The target is ribosomal-protein-alanine N-acetyltransferase from Ruegeria: MTPEIMADIHAAAFTQSRPWNAVEFANLMANRFNHTVGDKHSFALIQVIAGEAELITIATHPDYQRRGLARRVMTDWHTKARVLGVSRAFLDVASDNLPAISLYQAFGYTPCATRKGYYRRENCHNVDAIVMECRLSGK

The starting binder is a nanobody: QVQLVESGGGLVQSGDSLRLSCTASGRSFDLYDMGWYRQAPGKRRELVADIYIGGRTNYADSVKGRFTISRDNTKDTVYLQMNSLKPEDTAVYYCNAEMPSKGVEYWGKGTQVTVSS

Structure prediction before any mutation:
């Protein structure tokens, strides 16, 4: 997984916010708390601190969706988090992103908080975030 | 969640320098684009300078060559070095943090900079 591949996927997948470029991904990958998993069509970036993992971003190239890539990436980053000693994972998801919410629910995530107006939308009202969490302990 | 605390503002004379600092608390600083904005009385808040997670900087035309933005990820701090200050630079200066992938942002409470002639 290279910064260039992640930048290509991220730019293709994110149309409502500024995508990160390859230099920015390289800088993020240099941080010892940041971890990436994935392949040429789908990836996740997580941050692991004090036994907790936050899913920072997950992206699948639009041309390769509906092929189980996002589920595989979810499995892979949970596996990596368990190896790193993580007991709790969490994430923020836009309240209107029903496909992502369904994916996370399938992995055992449940809502634990709401952040009103958290996501900015270009030329639209802000969108609430749902904070979701999942226990990873108990191998 | 990120909390931002600015410092370094004050009253100075025209031609003086000031260095503003903004320290972040919370999850890792390196995920955020950082910026300085200012708002003078009766005016809209405007971008002064920003610095992306990759190090790229951008400046308002009115401050180019006089102001320098920098960041220290080991101290979770962004700086604004302000040289050759003018009365027109008088404003409340706000620190801003934005995570591009999520489109979220946080603001500090601001620090007053006053430049007398």

The site combines a helical stretch of the target (Glu24, Asn27, Leu28), several strands (Asn34, Gln47, Ile56, Asp92) and loops carrying Arg18 and Trp20 in one segment and Tyr118, Tyr119 and Arg120 in another. At the start, the nanobody's CDR1 reaches the helix and strands, CDR2 meets the helix and the Arg18 loop, and CDR3 touches both loop segments. Residues are numbered sequentially along each chain, not by an antibody scheme. Every structure here is predicted, and every outcome is inferred from those models rather than measured. Each mutant is compared with the parent sequence, meaning the best design up to that point.

Glycine in place of Pro100, in CDR3, is predicted to weaken binding. The proline rests against target Arg18 and Trp20 while its backbone hydrogen-bonds to target Ser17, and the mutant cannot be placed reliably on the target. Glycine offers no side chain and frees the backbone, either of which could unsettle the loop. The parent sequence stays.

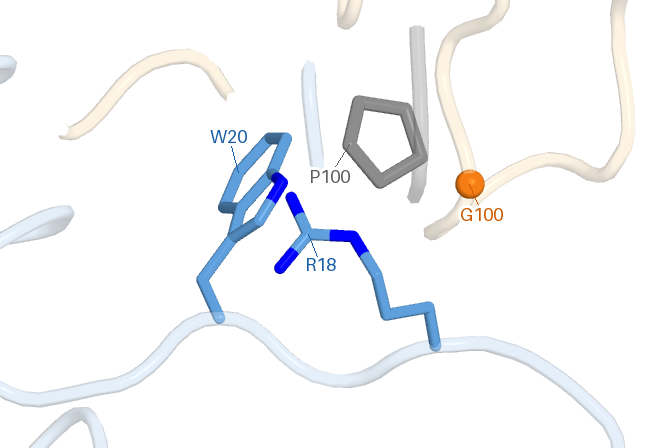
Glycine in place of Pro100 beside target Arg18 and Trp20, with the old residue gray, the new one orange and the target's residues blue. Here and below, any dashes link polar atoms that lie close in one sampled model; a bond that most other predictions lack is treated as absent in the text.

With tryptophan in place of Ser101, also in CDR3, predicted affinity is far higher. Serine touches only target Trp20, whereas tryptophan lies against target His10, Phe14, Trp20 and Thr57 and forms a main-chain hydrogen bond with target Arg18. The large indole probably fills a partly aromatic pocket that serine leaves mostly empty. Binder Leu31 also gains contact with target Trp20, although binder Lys102 loses its contact with target Ile56 and its salt bridge to Asp92. Trp101 is carried forward.

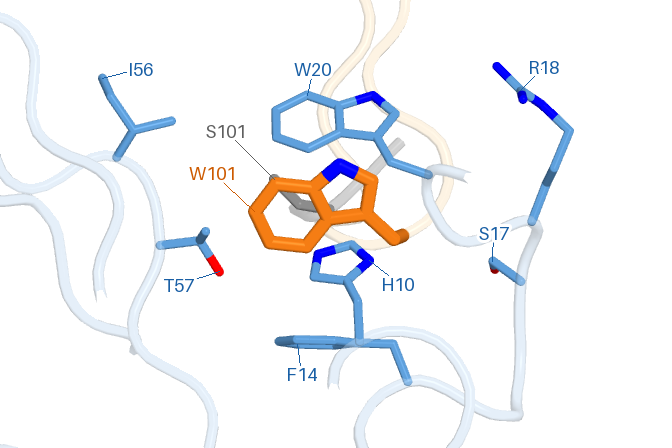
Tryptophan in place of Ser101 among target His10, Phe14, Trp20 and Thr57, with the old binder overlaid on the new pose.

Tyrosine in place of Arg27, in CDR1, is strongly disfavored by the calculation. The arginine lies along target Ile49 and Phe90 and pairs with target Glu54; with tyrosine, no dependable complex emerges. A neutral ring cannot make that salt bridge and may fit less easily than a long, flexible chain. Arg27 is kept.

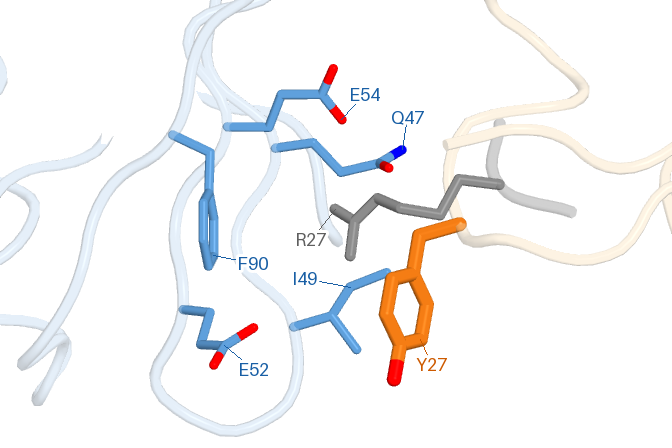
Tyrosine in place of Arg27, near target Ile49, Glu52, Glu54 and Phe90.

The next mutant combines phenylalanine in place of Leu31, valine in place of Ile53 and serine in place of Pro100, and is predicted to strengthen binding. In CDR1, Phe31 keeps leucine's contacts with target Trp20 and Ile56 and extends to Leu28, Asn34, Leu45 and Gln47, a largely nonpolar patch that plausibly suits a broad ring. In CDR2, the shorter Val53 still meets target Glu24 and Leu28 but gives up Trp20 and a backbone hydrogen bond to Asn27. Binder Ser100 trades proline's bond to target Ser17 for contact with target Arg18 and a hydrogen bond to its backbone. Elsewhere, binder Lys102 regains its salt bridge to target Asp92, and binder Asp30 loses its bond to target Asn34. All three changes enter the parent sequence, and none can be credited alone.

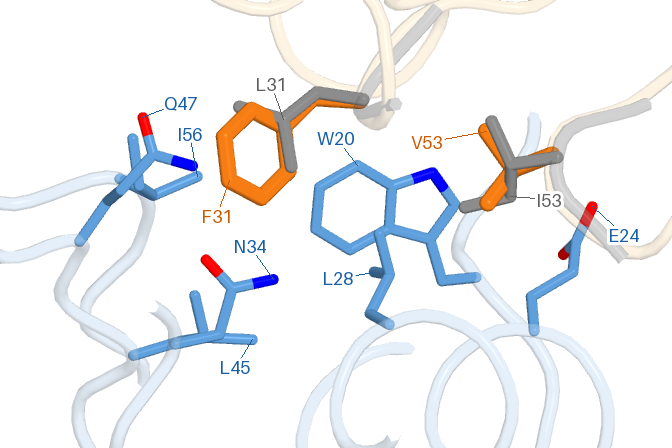
Phenylalanine in place of Leu31 and valine in place of Ile53, with target Trp20, Glu24, Leu28 and Ile56.

Serine in place of Gly103, in CDR3, is predicted to be harmful. The main-chain hydrogen bond with target Arg120 survives, and serine even adds contact with that residue, while binder Arg27 loses some packing against target Glu54. These contacts do not clearly explain the result. Glycine stays.

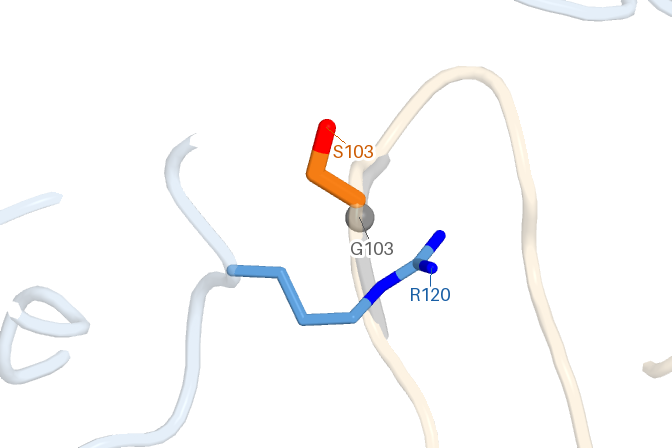
Serine in place of Gly103, next to target Arg120.

Threonine in place of Phe31, phenylalanine in place of Tyr32 and lysine in place of Tyr52 together give much lower predicted affinity. The model finds no convincing way to seat this mutant. Threonine is probably too small to cover the patch under binder Phe31, and lysine brings a positive charge where binder Tyr52 leans on the positive target Arg18. Binder Tyr32 only grazes target Tyr118. The effects cannot be separated, and all three changes are dropped.

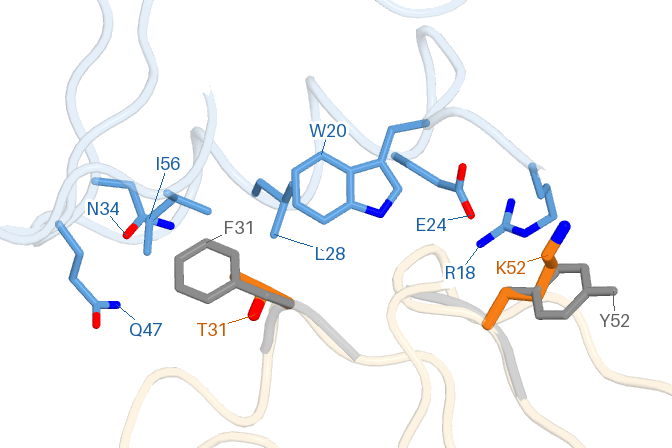
Threonine in place of Phe31 and lysine in place of Tyr52, overlaid on the earlier pose near target Arg18, Trp20 and Leu28.

Leucine in place of Gly103 is predicted to weaken binding greatly. Glycine bonds to the backbone of target Arg120, but the leucine mutant's position on the target is uncertain. A bulky side chain may hinder the close approach of the two main chains. The change is discarded.

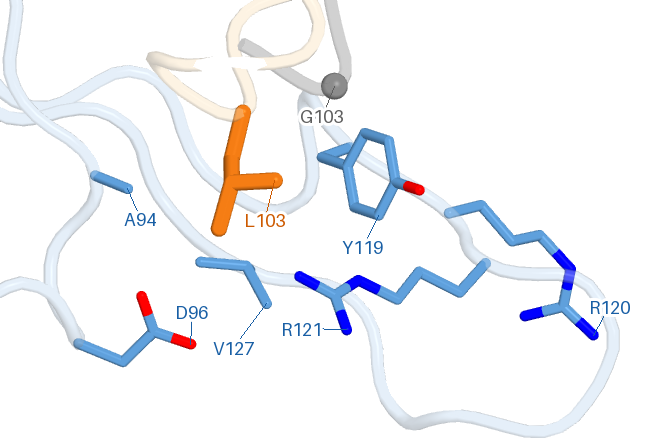
Leucine in place of Gly103, with target Tyr119, Arg120, Arg121 and Val127.

Histidine in place of Gly103 is heavily disfavored by the calculation. The ring settles against target Tyr118 and Tyr119, but the main-chain bond to Arg120 disappears, as does the salt bridge from binder Arg27 to target Glu54. The new packing apparently comes at the price of a shifted interface, and the parent sequence is unchanged.

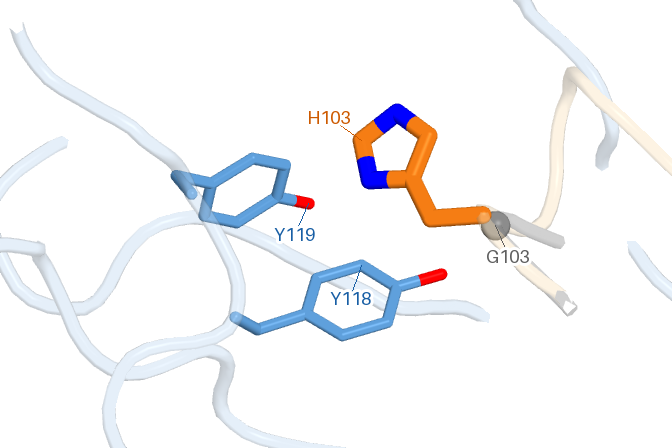
Histidine in place of Gly103 beside target Tyr118 and Tyr119, with the old binder overlaid on the new pose.

A mutant with lysine in place of Arg27, glutamine in place of Phe31 and histidine in place of Asp33 has far lower predicted affinity. It yields no trustworthy complex, so only the old CDR1 contacts offer clues. Lysine keeps the charge facing target Glu54 but shortens the reach, glutamine puts a polar group on the patch around target Trp20, and histidine removes the acid that pairs with target Arg18. Any of these could contribute, and none is kept.

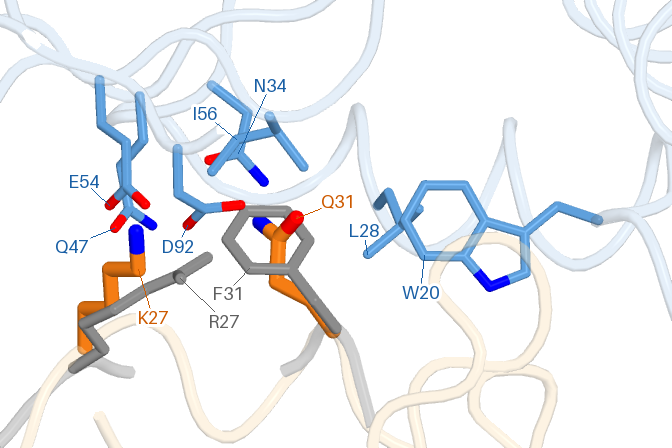
Glutamine in place of Phe31 and lysine in place of Arg27, overlaid on the earlier pose near target Trp20, Leu28 and Glu54.

Isoleucine in place of Tyr106, at the end of CDR3, is predicted to be harmless but no help. Tyrosine's packing and hydrogen bond with target Tyr118 vanish, while binder Arg27 gains a salt bridge to target Glu52 and binder Val53 a backbone bond to target Asn27. Either the lost contacts matter little or the gains offset them. The parent sequence stands.

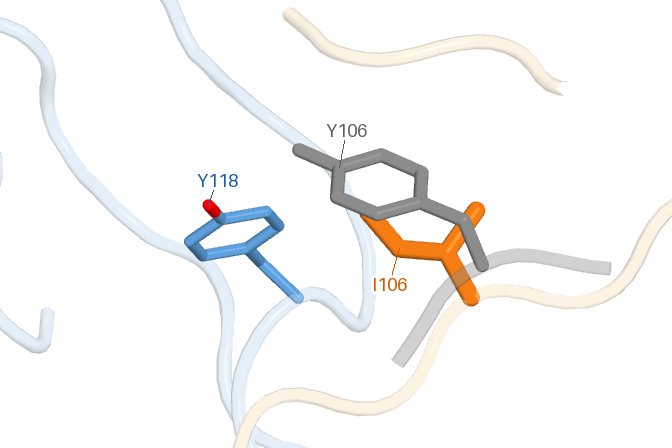
Isoleucine in place of Tyr106, near target Tyr118.

Glutamine in place of Asp30, in CDR1, is favored by the calculation. Aspartate hydrogen-bonds only to target Asn31, whereas glutamine bonds to both Asn31 and Asn34 and brushes Leu28. Its longer, neutral side chain can donate as well as accept hydrogen bonds, which likely suits the two asparagines. Binder Arg27 meanwhile leaves target Glu54 for Ile49, suggesting that this particular salt bridge is dispensable. Gln30 joins the parent sequence.

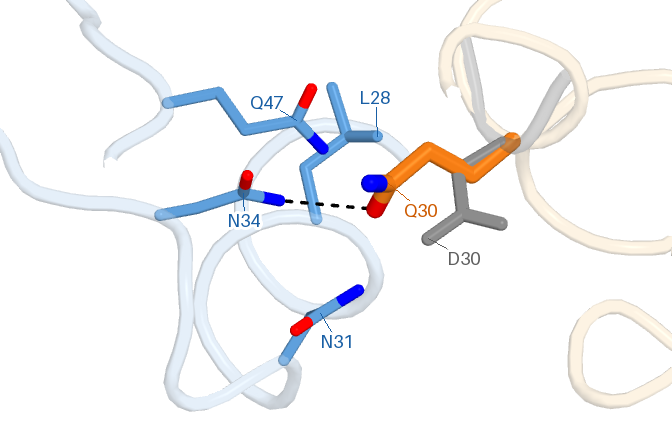
Glutamine in place of Asp30, with target Leu28, Asn31, Asn34 and Gln47.

Leucine in place of Gly103, now alongside Gln30, lowers predicted affinity. Here the main-chain bond to target Arg120 holds and leucine adds no contact, so the contacts leave the loss unexplained. The loop may prefer a backbone shape that glycine adopts most easily. Gly103 remains.

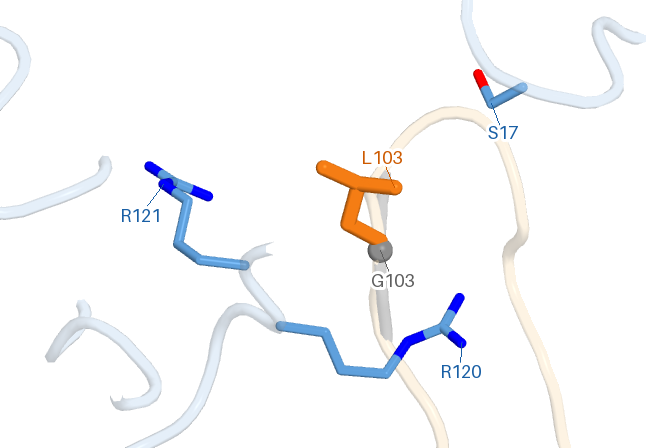
Leucine in place of Gly103, with target Ser17, Arg120 and Arg121.

Methionine in place of Val104, in CDR3, is predicted to weaken binding. It keeps valine's contacts with target Tyr118 and Tyr119 and reaches Asp92. CDR1 gains contacts too, but binder Met99 comes away from target Trp20. The cause is unclear, though compact, branched valine may hold the loop better than flexible methionine. Valine is retained.

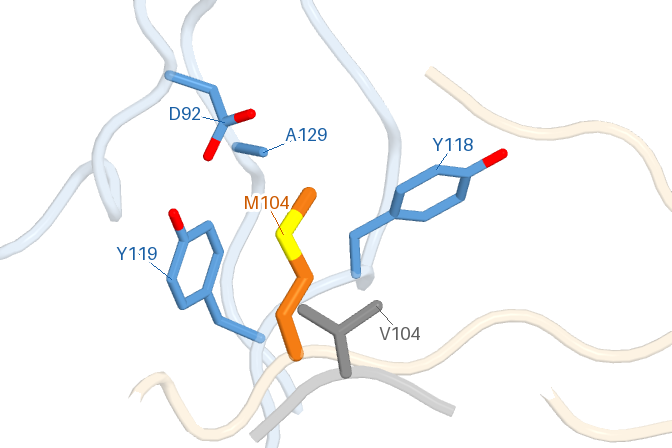
Methionine in place of Val104, among target Asp92, Tyr118 and Tyr119.

Taken together, serine in place of Arg27, arginine in place of Ser100 and arginine in place of Gly103 are predicted to be very harmful. No reliable arrangement of the complex is found. Serine removes the long side chain lying on target Ile49, and the new arginines occupy positions facing target Arg18 and Arg120, where crowding and charge repulsion are both plausible. No single change can be blamed, and all are set aside.

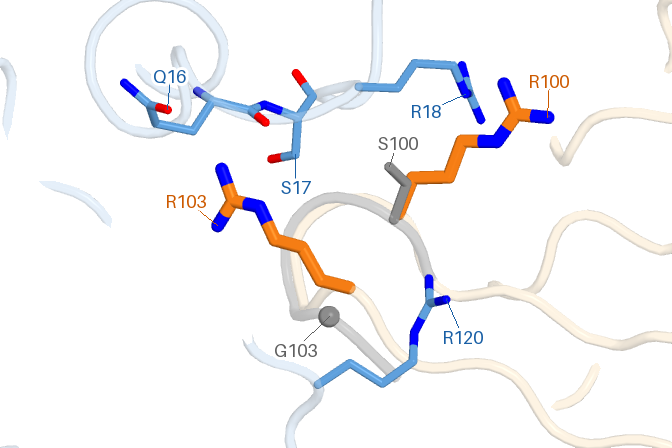
Arginine in place of both Ser100 and Gly103, overlaid on the earlier pose near target Ser17, Arg18 and Arg120.

Glycine in place of Tyr106 leaves predicted affinity about the same. Contact with target Tyr118 is lost and nothing replaces it, which suggests that the binder's tyrosine contributes little. The change is not adopted.

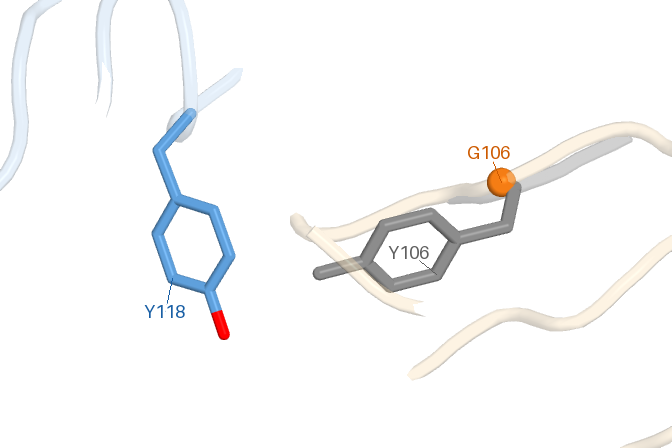
Glycine in place of Tyr106, near target Tyr118.

Histidine in place of Tyr106 is predicted to be helpful. The smaller ring sits against target Tyr118 as tyrosine does, and Gln1 of the binder's framework now touches that residue too. Histidine may leave room for this approach, though so modest a difference is only a tentative explanation. His106 is carried forward.

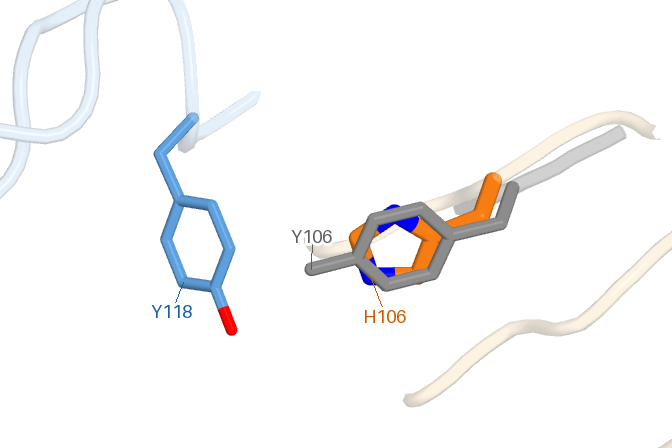
Histidine in place of Tyr106, near target Tyr118.

Threonine in place of Glu105, in CDR3, is neutral in the calculation. Glutamate's packing and salt bridge with target Arg120 give way to a hydrogen bond, and binder Gln1 loses contact with target Tyr118. An uncharged polar partner seems to serve the arginine about equally well. The parent sequence keeps Glu105.

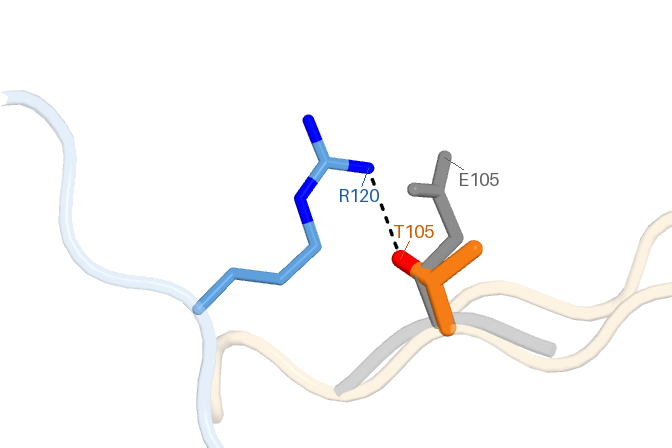
Threonine in place of Glu105, next to target Arg120.

The best design carries Gln30, Phe31, Val53, Ser100, Trp101 and His106. Its complex is modelled with confidence, and its predicted affinity is far higher than that of the starting nanobody.

Its sequence is: QVQLVESGGGLVQSGDSLRLSCTASGRSFQFYDMGWYRQAPGKRRELVADIYVGGRTNYADSVKGRFTISRDNTKDTVYLQMNSLKPEDTAVYYCNAEMSWKGVEHWGKGTQVTVSS

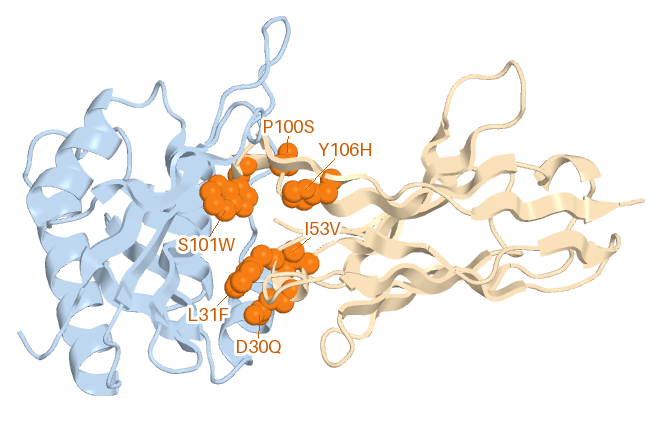
The whole final complex, with the target pale blue, the binder pale orange and side chains that differ from the start as orange spheres.

Against this target, the predictions favor above all a tryptophan at binder position 101, seated among target His10, Phe14, Trp20 and Thr57. In CDR1 they favor glutamine at 30 for the target's Asn31 and Asn34, and arginine over tyrosine at 27, near target Ile49 and Glu52. Phenylalanine at 31, covering the patch around target Trp20, Leu28 and Ile56, is supported as part of a set with valine at 53 and serine at 100. Salt bridges from binder Asp33 to target Arg18 and from binder Lys102 to target Asp92 are present in the final model, though neither position is changed in isolation.

Along the target's Tyr118 to Arg120 loop, the predictions prefer glycine at binder position 103 and valine over methionine at 104. Position 105 accepts glutamate or threonine, and 106 is tolerant, with histidine preferred. They argue against glycine at 100 and against every side chain tried at 103. Less certainly, because these changes come only in combinations, they also argue against polar residues at 31 and new positive charges facing target Arg18 or Arg120.